# Substitutions in an antibody Fv against a DUF2188 domain-containing protein

A loop proline of the target, a DUF2188 domain-containing protein, sits among tyrosines from both chains of the starting antibody Fv. The site extends from this loop onto neighboring strands and helices.

Target: MKPLETEYKGWTIRVITRSTGRAWSALVEAWPPGKSGDKNAELVPYNTTSQNEKAAQEAGRMAAVRFIDAKTAGDEKPAKK

Starting design: VH: QVQLQQPGAELVKPGTSMKLSCKASGYTFTWEASHWVKQRPGQGLEWIGMIVFFFGIAKYNENFKSKATLTVDKSSSTAYMQFSSLTSEDSAVYYCVRDDVFSSYSENGDAYWGQGTTLTVSS VL: DIVLTQSPASLAVSLGQRATISCRASESLSYDGVNYLHWYQQKPGQPPKLLIFRGSNLQSGIPVRFSGSGSRTDFTLTINPVEADDVATYYCHQYLYTRRTFGSGTKLEIK

In silico complex, binder last:
């Protein structure tokens, strides 16, 4: 399956899947807006496996969405509660 | 158990280029990655950059972008760091740190440090 | 870049007493219930050795007198009681962001 590349809130998301034998894993990257190129990619924390490649890809995408939401909602704001 | 092989010491002249190596064996990684860390005598630890073997694309500390180039040889599980034009400021111990990106994010702290290469840049 | 500010830079503690080392991050290191901060010990001529992972978890083989606490931007390494073998430099390290950073280190000595 080709890597998923999509956008969310101006960030670019890339999800690459691999089989781990009995399950599927993903590597998840996100680029901040205006910072194109692999050198600027953030590795998104993601540590679960899925039963199939499509499920791993979708889970990886959602992990990136959650990561981006956390970064954009409160990249300095958690200290101001 | 993971075994990391780094040369123990390298003595080189200023203005030369050289490549440090770090070979891993005895472990199967899901998402193999290598980090490099610099430590001058009596000084702290500086992260140089990292490379995920699958992509072969490196990510750098901005302070090292023009000094170091990271590469990998997937077939031998070997990571390399090549210096451009060495100066005495490059004299330090260089650690390779091998990890599994999957394990790093699986809330377990298993990362494997080499014993370091002591690089001396001297006339 | 995330700056990790360690304090104190050096610390002298009597055997049997408690040592406390602070690490403050310029941004939160907490994400999705995980603290992306490690504590390392380094003795001369050796690579860093992992003591505490994810802010508060004791690495296998490390004595229970080492503990970590804190969250978000403020983290603490505690050594209690301090023993002679604990003479070393201690570093905090963040790995939430791709550009990893280390604290400047805290040298622990026995007085």
């Amino acid at each position: 399956m080709k890597p998923l590349e999509t956008e969310y809130k101006g960030w670019t998301i890339r999800v690459i899947t691999r089989s781990t034998g009995r399950a599927w894993s993903a590597l998840v990257e996100a680029w901040p807006p205006g910072k194109s190129g692999d050198k600027n990619a953030e590795l998104v924390p993601y540590n679960t496996t899925s039963q199939n490649e499509k499920a791993a890809q979708e889970a990886g995408r959602m992990a990136a969405v959650r990561f981006i939401d956390a970064k954009t909602a409160g990249d300095e704001k958690p200290a101001k509660k | 158990q993971v075994q990391l092989q780094q040369p123990g010491a390298e003595l080189v002249k200023p203005g030369t280029s050289m490549k440090l190596s770090c070979k891993a064996s005895g472990y199967t990684f899901t998402w193999e990655a290598s980090h490099w860390v610099k430590q001058r005598p009596g000084q702290g630890l500086e992260w140089i950059g990292m490379i995920v073997f699958f992509f072969g694309i490196a990510k750098y500390n901005e302070n090292f972008k023009s000094k170091a180039t990271l590469t990998v040889d997937k077939s031998s599980s070997t990571a390399y760091m090549q210096f451009s034009s060495l100066t005495s400021e490059d004299s330090a111990v260089y650690y390779c740190v091998r990890d599994d990106v999957f394990s790093s994010y699986s809330e377990n702290g298993d990362a494997y440090w080499g014993q370091g290469t002591t690089l001396t840049v001297s006339s | 870049d995330i700056v990790l500010t360690q304090s104190p830079a050096s610390l002298a503690v009597s055997l049997g007493q408690r040592a406390t080392i602070s690490c403050r991050a310029s941004e939160s290191l907490s994400y999705d219930g995980v603290n992306y901060l490690h504590w390392y010990q380094q003795k001369p001529g050796q690579p860093p050795k992992l003591l505490i992972f994810r802010g508060s978890n004791l690495q296998s083989g490390i004595p229970v007198r080492f503990s970590g606490s804190g969250s978000r931007t403020d983290f603490t390494l505690t050594i209690n009681p301090v023993e002679a073998d604990d003479v070393a430099t201690y570093y905090c390290h963040q790995y939430l962001y791709t550009r990893r950073t280390f604290g400047s280190g805290t040298k622990l000595e026995i007085k």

Numbering runs sequentially along each chain. Antibody residues are marked VH or VL, and unmarked residues are the target's. The proline is P45. VH covers the strand residues I16, R18 and L27, while VL reaches the helix bearing F67 and K71.

Structures and outcomes alike are computed rather than measured, with each binding change reflecting how a structure prediction model rates the interface. Each trial modifies the best design so far, called the baseline.

1. The first trial is VH Y105F + VL Y97L. VH Y105 lies against L43 and P45 and makes a backbone hydrogen bond to N47, while VL Y97 hydrogen-bonds to K71. The variant is predicted to bind less strongly than the baseline. The phenylalanine keeps only P45, the leucine grazes E42 and K71, and the antibody shifts, breaking the bond from VH W31 to S25. Either missing hydroxyl could matter.

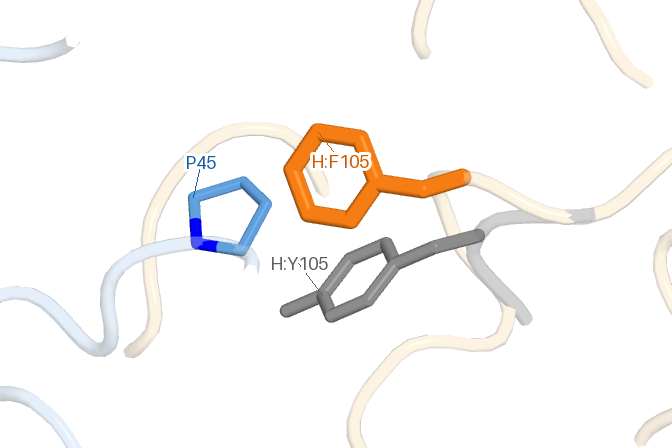
VH Y105F beside P45, with the old binder laid onto the new pose, the old side chain gray, the new one orange and the target blue. Only one of the repeated predictions is pictured each time, with dashes for its possible hydrogen bonds; the text goes by what most predictions agree on, which may be fewer bonds.

2. VH T30P replaces a CDR-H1 residue whose backbone hydrogen-bonds to R18. It is likely a setback. The proline finds no lasting contact, the pose moves, and VH W31 loses its bond to S25. The cost probably comes from this wider rearrangement, which may depend on the surrounding sequence.

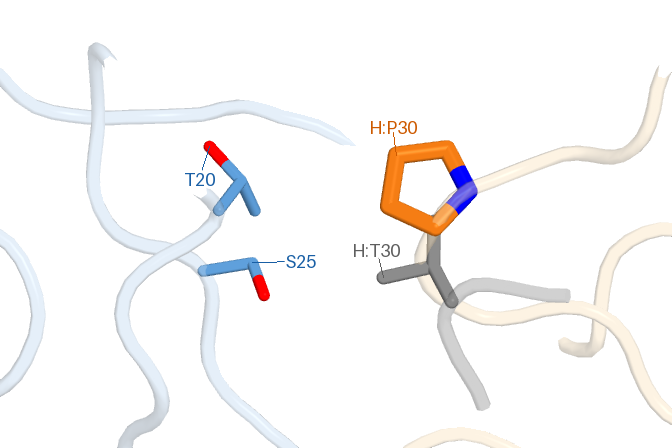
VH T30P with target T20 and S25.

3. VH E107D shortens an acidic CDR-H3 side chain that only brushes N47. Following this substitution, the antibody is predicted to bind more strongly. The aspartate has no consistent partner on the target, so the contacts do not explain the gain. The variant becomes the baseline.

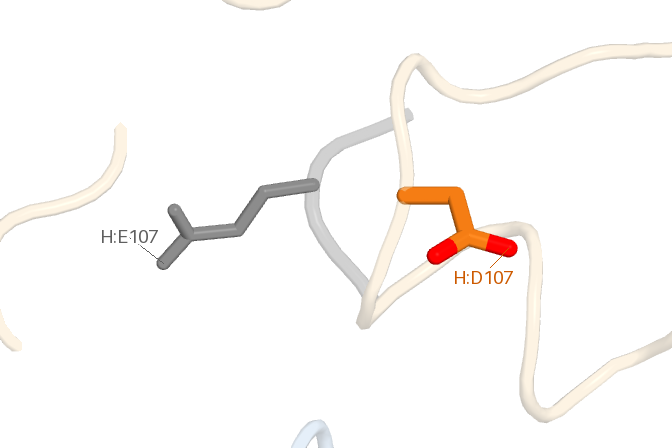
VH E107D, with the old binder laid onto the new pose and no target residue close enough to draw.

4. VH F55I + VH F102L replaces two aromatic rings. The first, in CDR-H2, touches R14, I16, L27 and E29; the second, in CDR-H3, touches S25 and Y46 through T49. The variant is expected to bind more tightly, and both substitutions are carried forward. The isoleucine retains I16, the leucine meets L27 and N47, and VH S106 gains a hydrogen bond to N47. Smaller aliphatic groups may let the loops settle better, although neither can be credited alone.

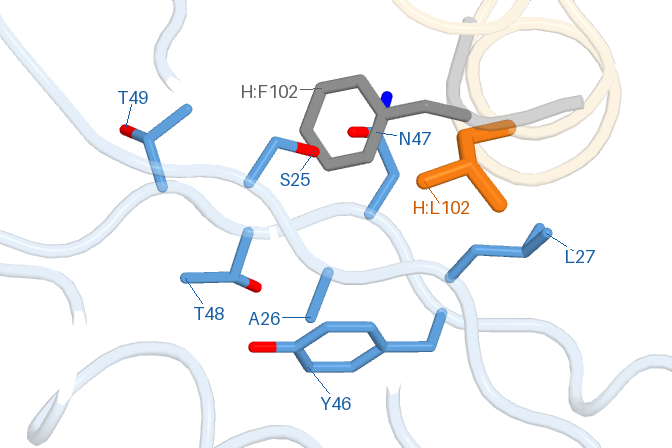
VH F102L with target S25 through L27 and Y46 through T49.

5. VH W31Y + VH F54W alters the rings over the strands. VH W31 covers I16 through R18 and S25 through L27, hydrogen-bonding to S25, and VH F54 rests on R18. The modelled complex is likely looser than the baseline's. In a shifted pose, the tyrosine loses steady contact, the new tryptophan takes up I16, R18 and L27, and CDR-H3 contacts fall away. An indole at VH 54 apparently cannot stand in for one at VH 31.

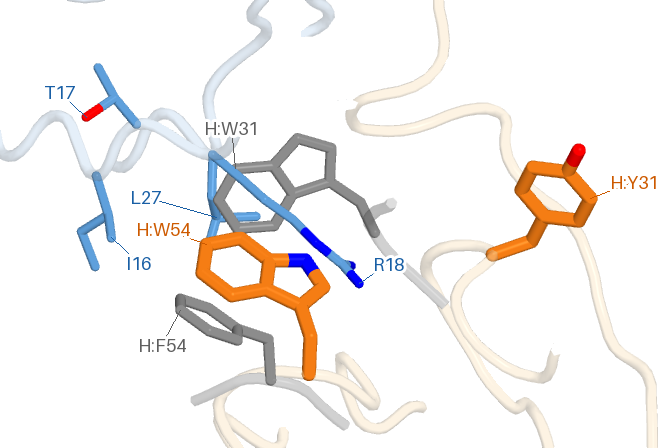
VH W31Y + VH F54W with target I16, T17, R18 and L27, the old binder laid onto the new pose.

6. VH Y105L + VL Y36K exchanges two tyrosines that lie against P45. According to the model, the pair likely diminishes binding. The leucine reaches L43 and P45, but the lysine scarcely meets the proline. Aromatic faces stack well on proline rings, and the loss may arise because neither replacement offers one.

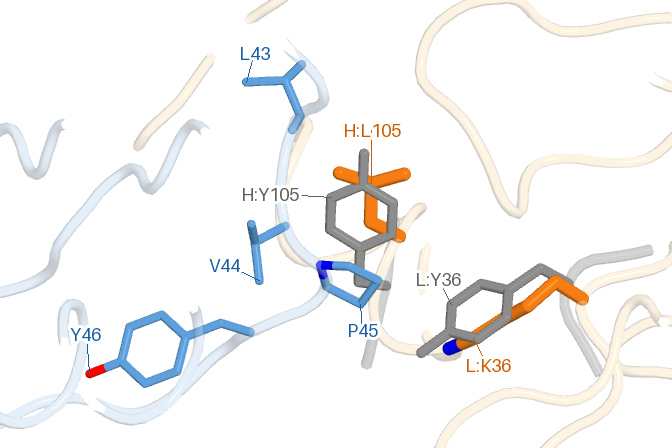
VH Y105L + VL Y36K with target L43 through Y46.

7. VH F54L + VL Y36I replaces rings touching R18 and P45, respectively. Assessed against the target, the variant is predicted to bind far less strongly than the baseline. The leucine still meets R18, but the isoleucine leaves P45, and hydrogen bonds from VL Y31 to F67 and from the VL T98 backbone to E42 disappear. The losses cluster in VL, which implicates VL Y36I without isolating it.

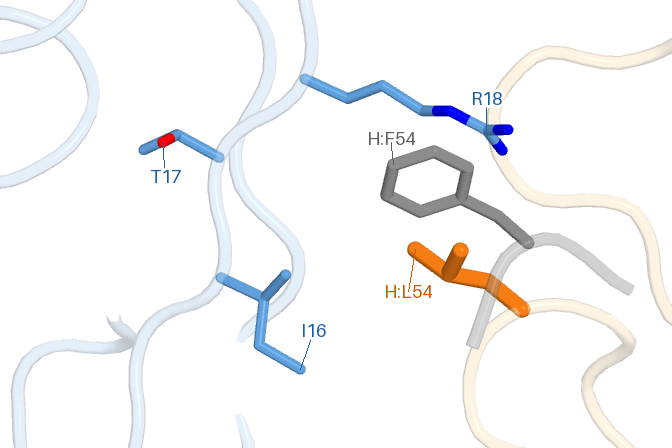
VH F54L with target I16, T17 and R18.

8. In VH T30R + VH I57N, the outgoing threonine touches T20 and bonds to R18 through its backbone, while the isoleucine skims R14, E29 and D38. The pair likely makes little difference, and the baseline stays. Both new residues reproduce the old contacts. A backbone bond and a glancing contact plausibly ask little of these side chains.

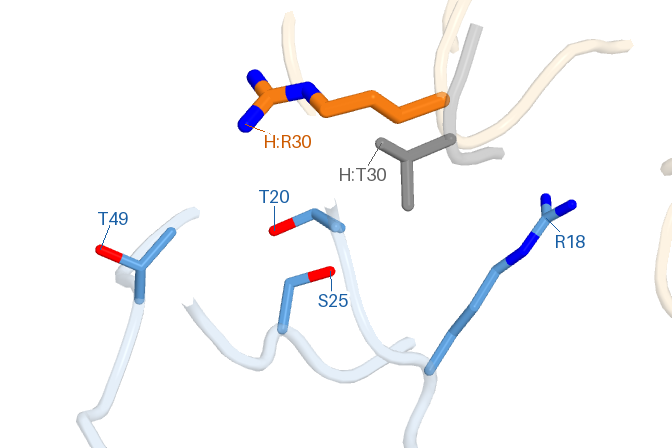
VH T30R with target R18, T20, S25 and T49.

9. VL Y36D puts an acid in place of a CDR-L1 ring that rests on P45. With this substitution, predicted binding is weaker. The aspartate makes no stable contact, VL Y31 loses A70, and VL T98 loses part of its hold on E42. This single change shows that the position matters, probably because a short, charged group cannot cover the nonpolar proline.

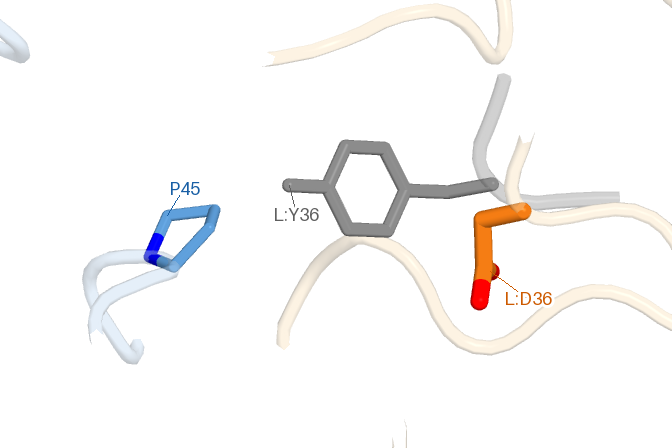
VL Y36D with target P45.

10. VH K59N + VL T98F changes two polar contacts. The lysine forms a salt bridge with E29 and bonds to the D38 backbone, though it lies near the like charge of R14. The threonine hydrogen-bonds to E42 and the backbones of A41 and L43. The variant is expected to bind less tightly. The asparagine merely touches N40, and the phenylalanine lies along A41 through L43 without hydrogen bonds. Packing alone seems a poor exchange for these polar interactions.

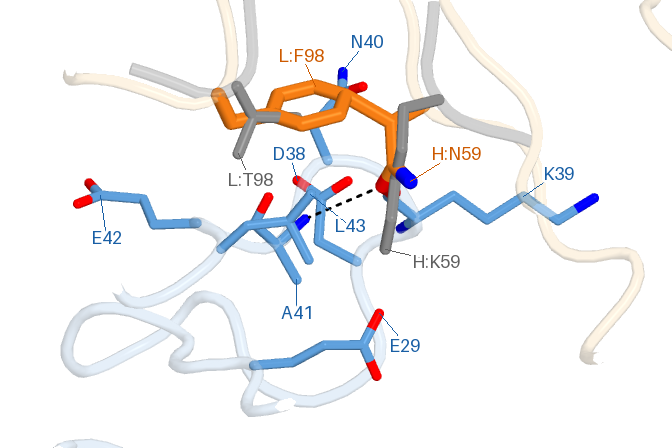
VH K59N + VL T98F with target E29 and D38 through L43.

11. VH T30P + VH V52I changes the threonine beside R18 and T20 and a CDR-H2 valine with no regular target contact. The modelled complex is likely tighter, and this variant becomes the baseline. The proline keeps both T20 and the backbone bond to R18, while the isoleucine reaches L27. Since proline alone fares worse in trial 2, the added nonpolar contact is a plausible cause, but the background has also changed since then.

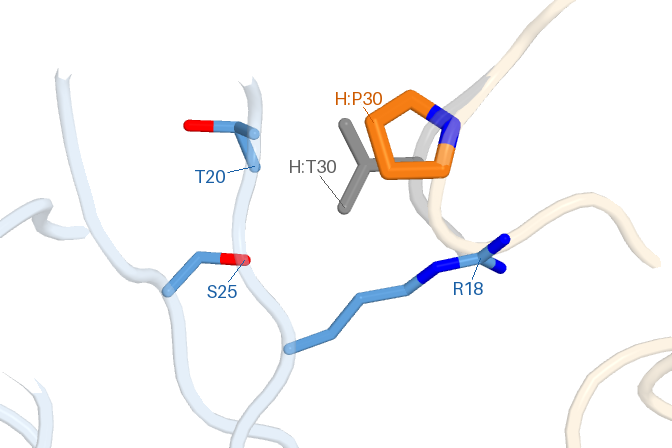
VH T30P with target R18, T20 and S25.

12. VH G56D + VL D32E alters CDR-H2 and CDR-L1 positions that have no settled contact with the target. The model suggests essentially no effect on binding, and neither is kept. VH D56 remains unengaged, while VL E32 forms a salt bridge with R66. Such a bridge may barely repay the cost of drawing its charges out of water.

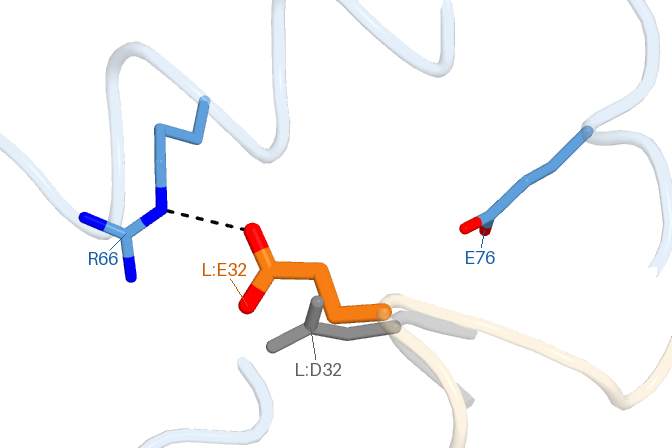
VL D32E with target R66 and E76.

13. VH Y105K replaces the CDR-H3 ring lying on P45. The variant is computed to bind less strongly than the baseline. The lysine makes only glancing contact with P45 and N47. As at VL 36, a charged side chain appears to be a poor substitute for tyrosine against the proline.

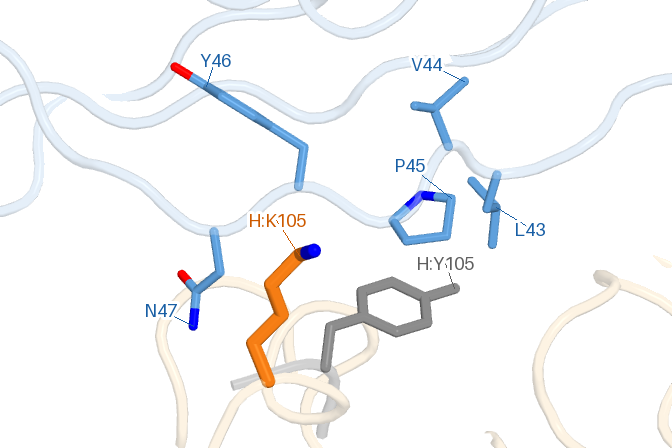
VH Y105K with target L43 through N47.

14. In VH P30S + VH L102Y, the outgoing proline contacts R18 and T20, and the leucine touches L27 and N47, with a backbone bond to the latter. The pair is likely a step backward. The serine keeps R18 but loses T20, the tyrosine trades L27 for Y46, and VH S106 parts from N47. The larger ring may disturb the fit of CDR-H3, though the serine could contribute.

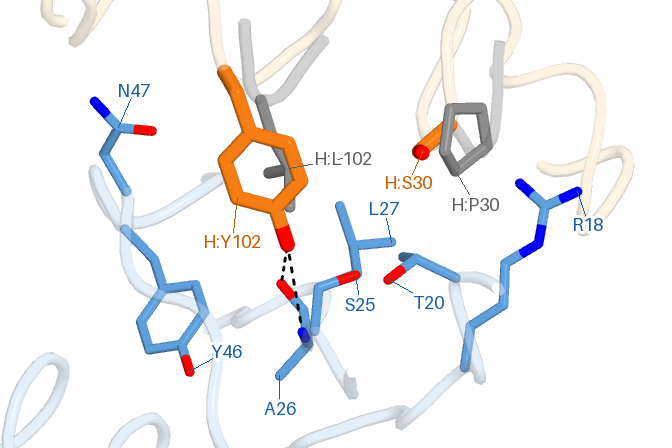
VH P30S + VH L102Y with target R18, T20, L27, Y46 and N47.

15. VL Y97E replaces the CDR-L3 tyrosine that hydrogen-bonds to K71. After this substitution, the antibody is predicted to bind about as strongly as before, and the baseline stands. Despite its complementary charge, the glutamate does not pair steadily with K71. The original bond therefore seems dispensable, which hints that VH Y105F is the costlier half of trial 1.

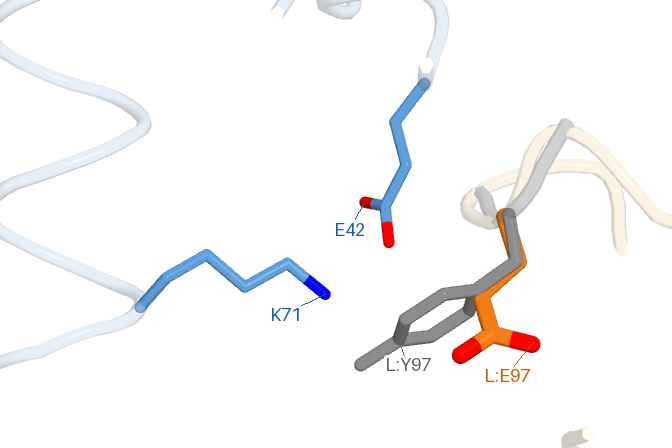
VL Y97E with target E42 and K71.

16. VH I57V + VH L102F trims an isoleucine touching D38 and restores the starting ring where leucine meets L27 and N47. The variant is expected to bind less tightly. The valine keeps D38, and the phenylalanine spreads over S25 and Y46 through T49, but its position loses L27 and the backbone bond to N47. The bond from VH S106 to N47 also breaks. Together with trials 4 and 14, this suggests that leucine fits VH 102 better than a ring, although no trial changes it alone.

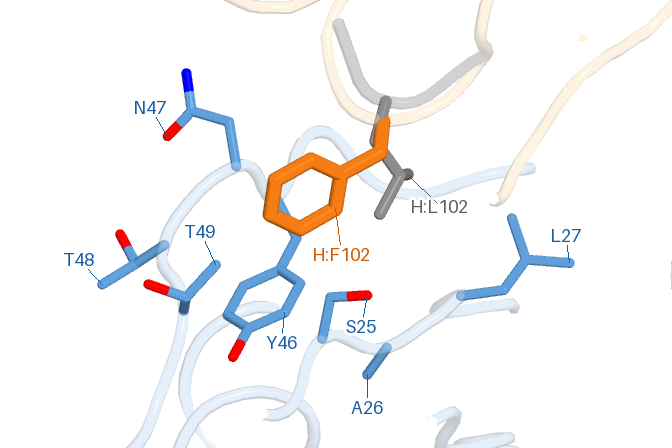
VH L102F with target S25 through L27 and Y46 through T49.

17. VH K59M replaces the lysine paired with E29 by an uncharged side chain of similar length. The modelled complex is likely about as tight as the baseline's, and the lysine stays. The methionine settles against L43, as does VH M50. Nonpolar contact may offset the missing salt bridge, or the bridge may contribute little. Either reading casts suspicion on VL T98F in trial 10.

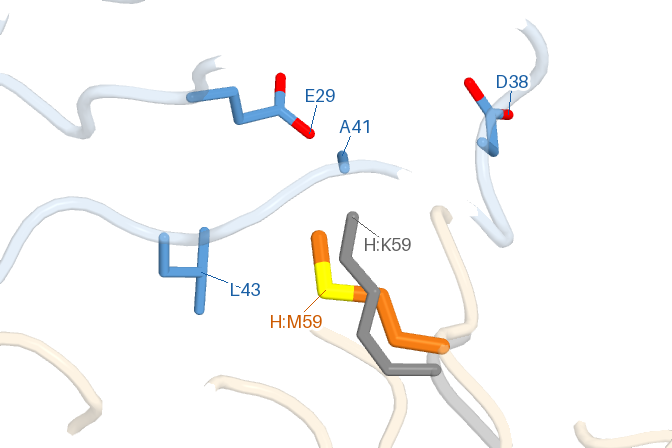
VH K59M with target E29, D38, A41 and L43.

18. VH F54Q + VH I57Y changes CDR-H2 residues resting on R18 and D38, respectively. By the model's account, the pair likely weakens binding. The glutamine stays on R18, and the tyrosine keeps D38 and adds a hydrogen bond to E29, but VH L102 loses L27. That loss, or the missing ring over the arginine, may outweigh the new bond.

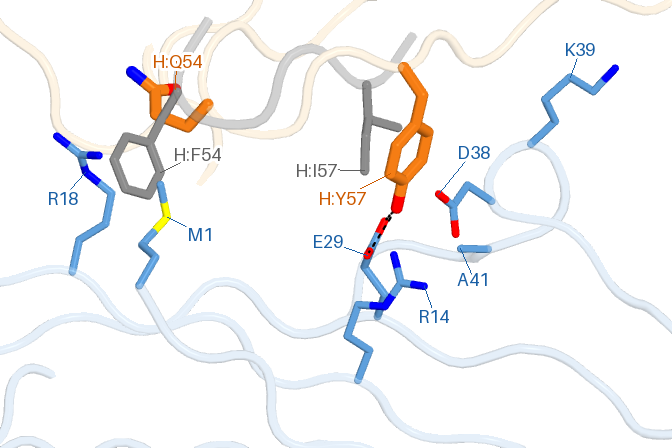
VH F54Q + VH I57Y with target residues including R14, R18, E29 and D38.

The best design is the variant from trial 11, which carries VH T30P + VH V52I + VH F55I + VH F102L + VH E107D and an unchanged VL. It is predicted to bind far better than the starting design, and its interface is modelled with confidence.

Final design: VH: QVQLQQPGAELVKPGTSMKLSCKASGYTFPWEASHWVKQRPGQGLEWIGMIIFFIGIAKYNENFKSKATLTVDKSSSTAYMQFSSLTSEDSAVYYCVRDDVLSSYSDNGDAYWGQGTTLTVSS VL: DIVLTQSPASLAVSLGQRATISCRASESLSYDGVNYLHWYQQKPGQPPKLLIFRGSNLQSGIPVRFSGSGSRTDFTLTINPVEADDVATYYCHQYLYTRRTFGSGTKLEIK

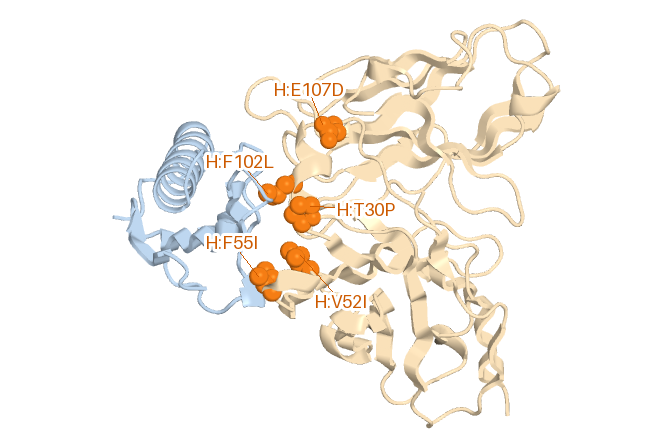
The final complex, with the target pale blue, the antibody pale orange and side chains that differ from the start as orange spheres.

Around the target's loop, the predictions favor tyrosines against P45, particularly at VH 105 and VL 36, with VL Y31 bridging to the helix. They also favor small hydroxyl-bearing residues that hydrogen-bond on either side of the proline: VL T98 at E42 and L43, and VH S106 at N47.

Over the strands, the favored arrangement has tryptophan at VH 31, phenylalanine at VH 54 against R18, and aliphatic side chains at VH 52, 55 and 102 against I16 and L27, though these preferences rest on paired substitutions. Aspartate is preferred to glutamate at VH 107 for reasons the contacts do not reveal.

The predictions discourage charged or aliphatic replacements for the tyrosines at VH 105 and VL 36 and, less certainly, aromatic rings at VH 102 or VL 98. Polar links to E29, R66 and K71 can come or go with little predicted effect, so they do not justify disturbing the fit around P45, L27 and N47.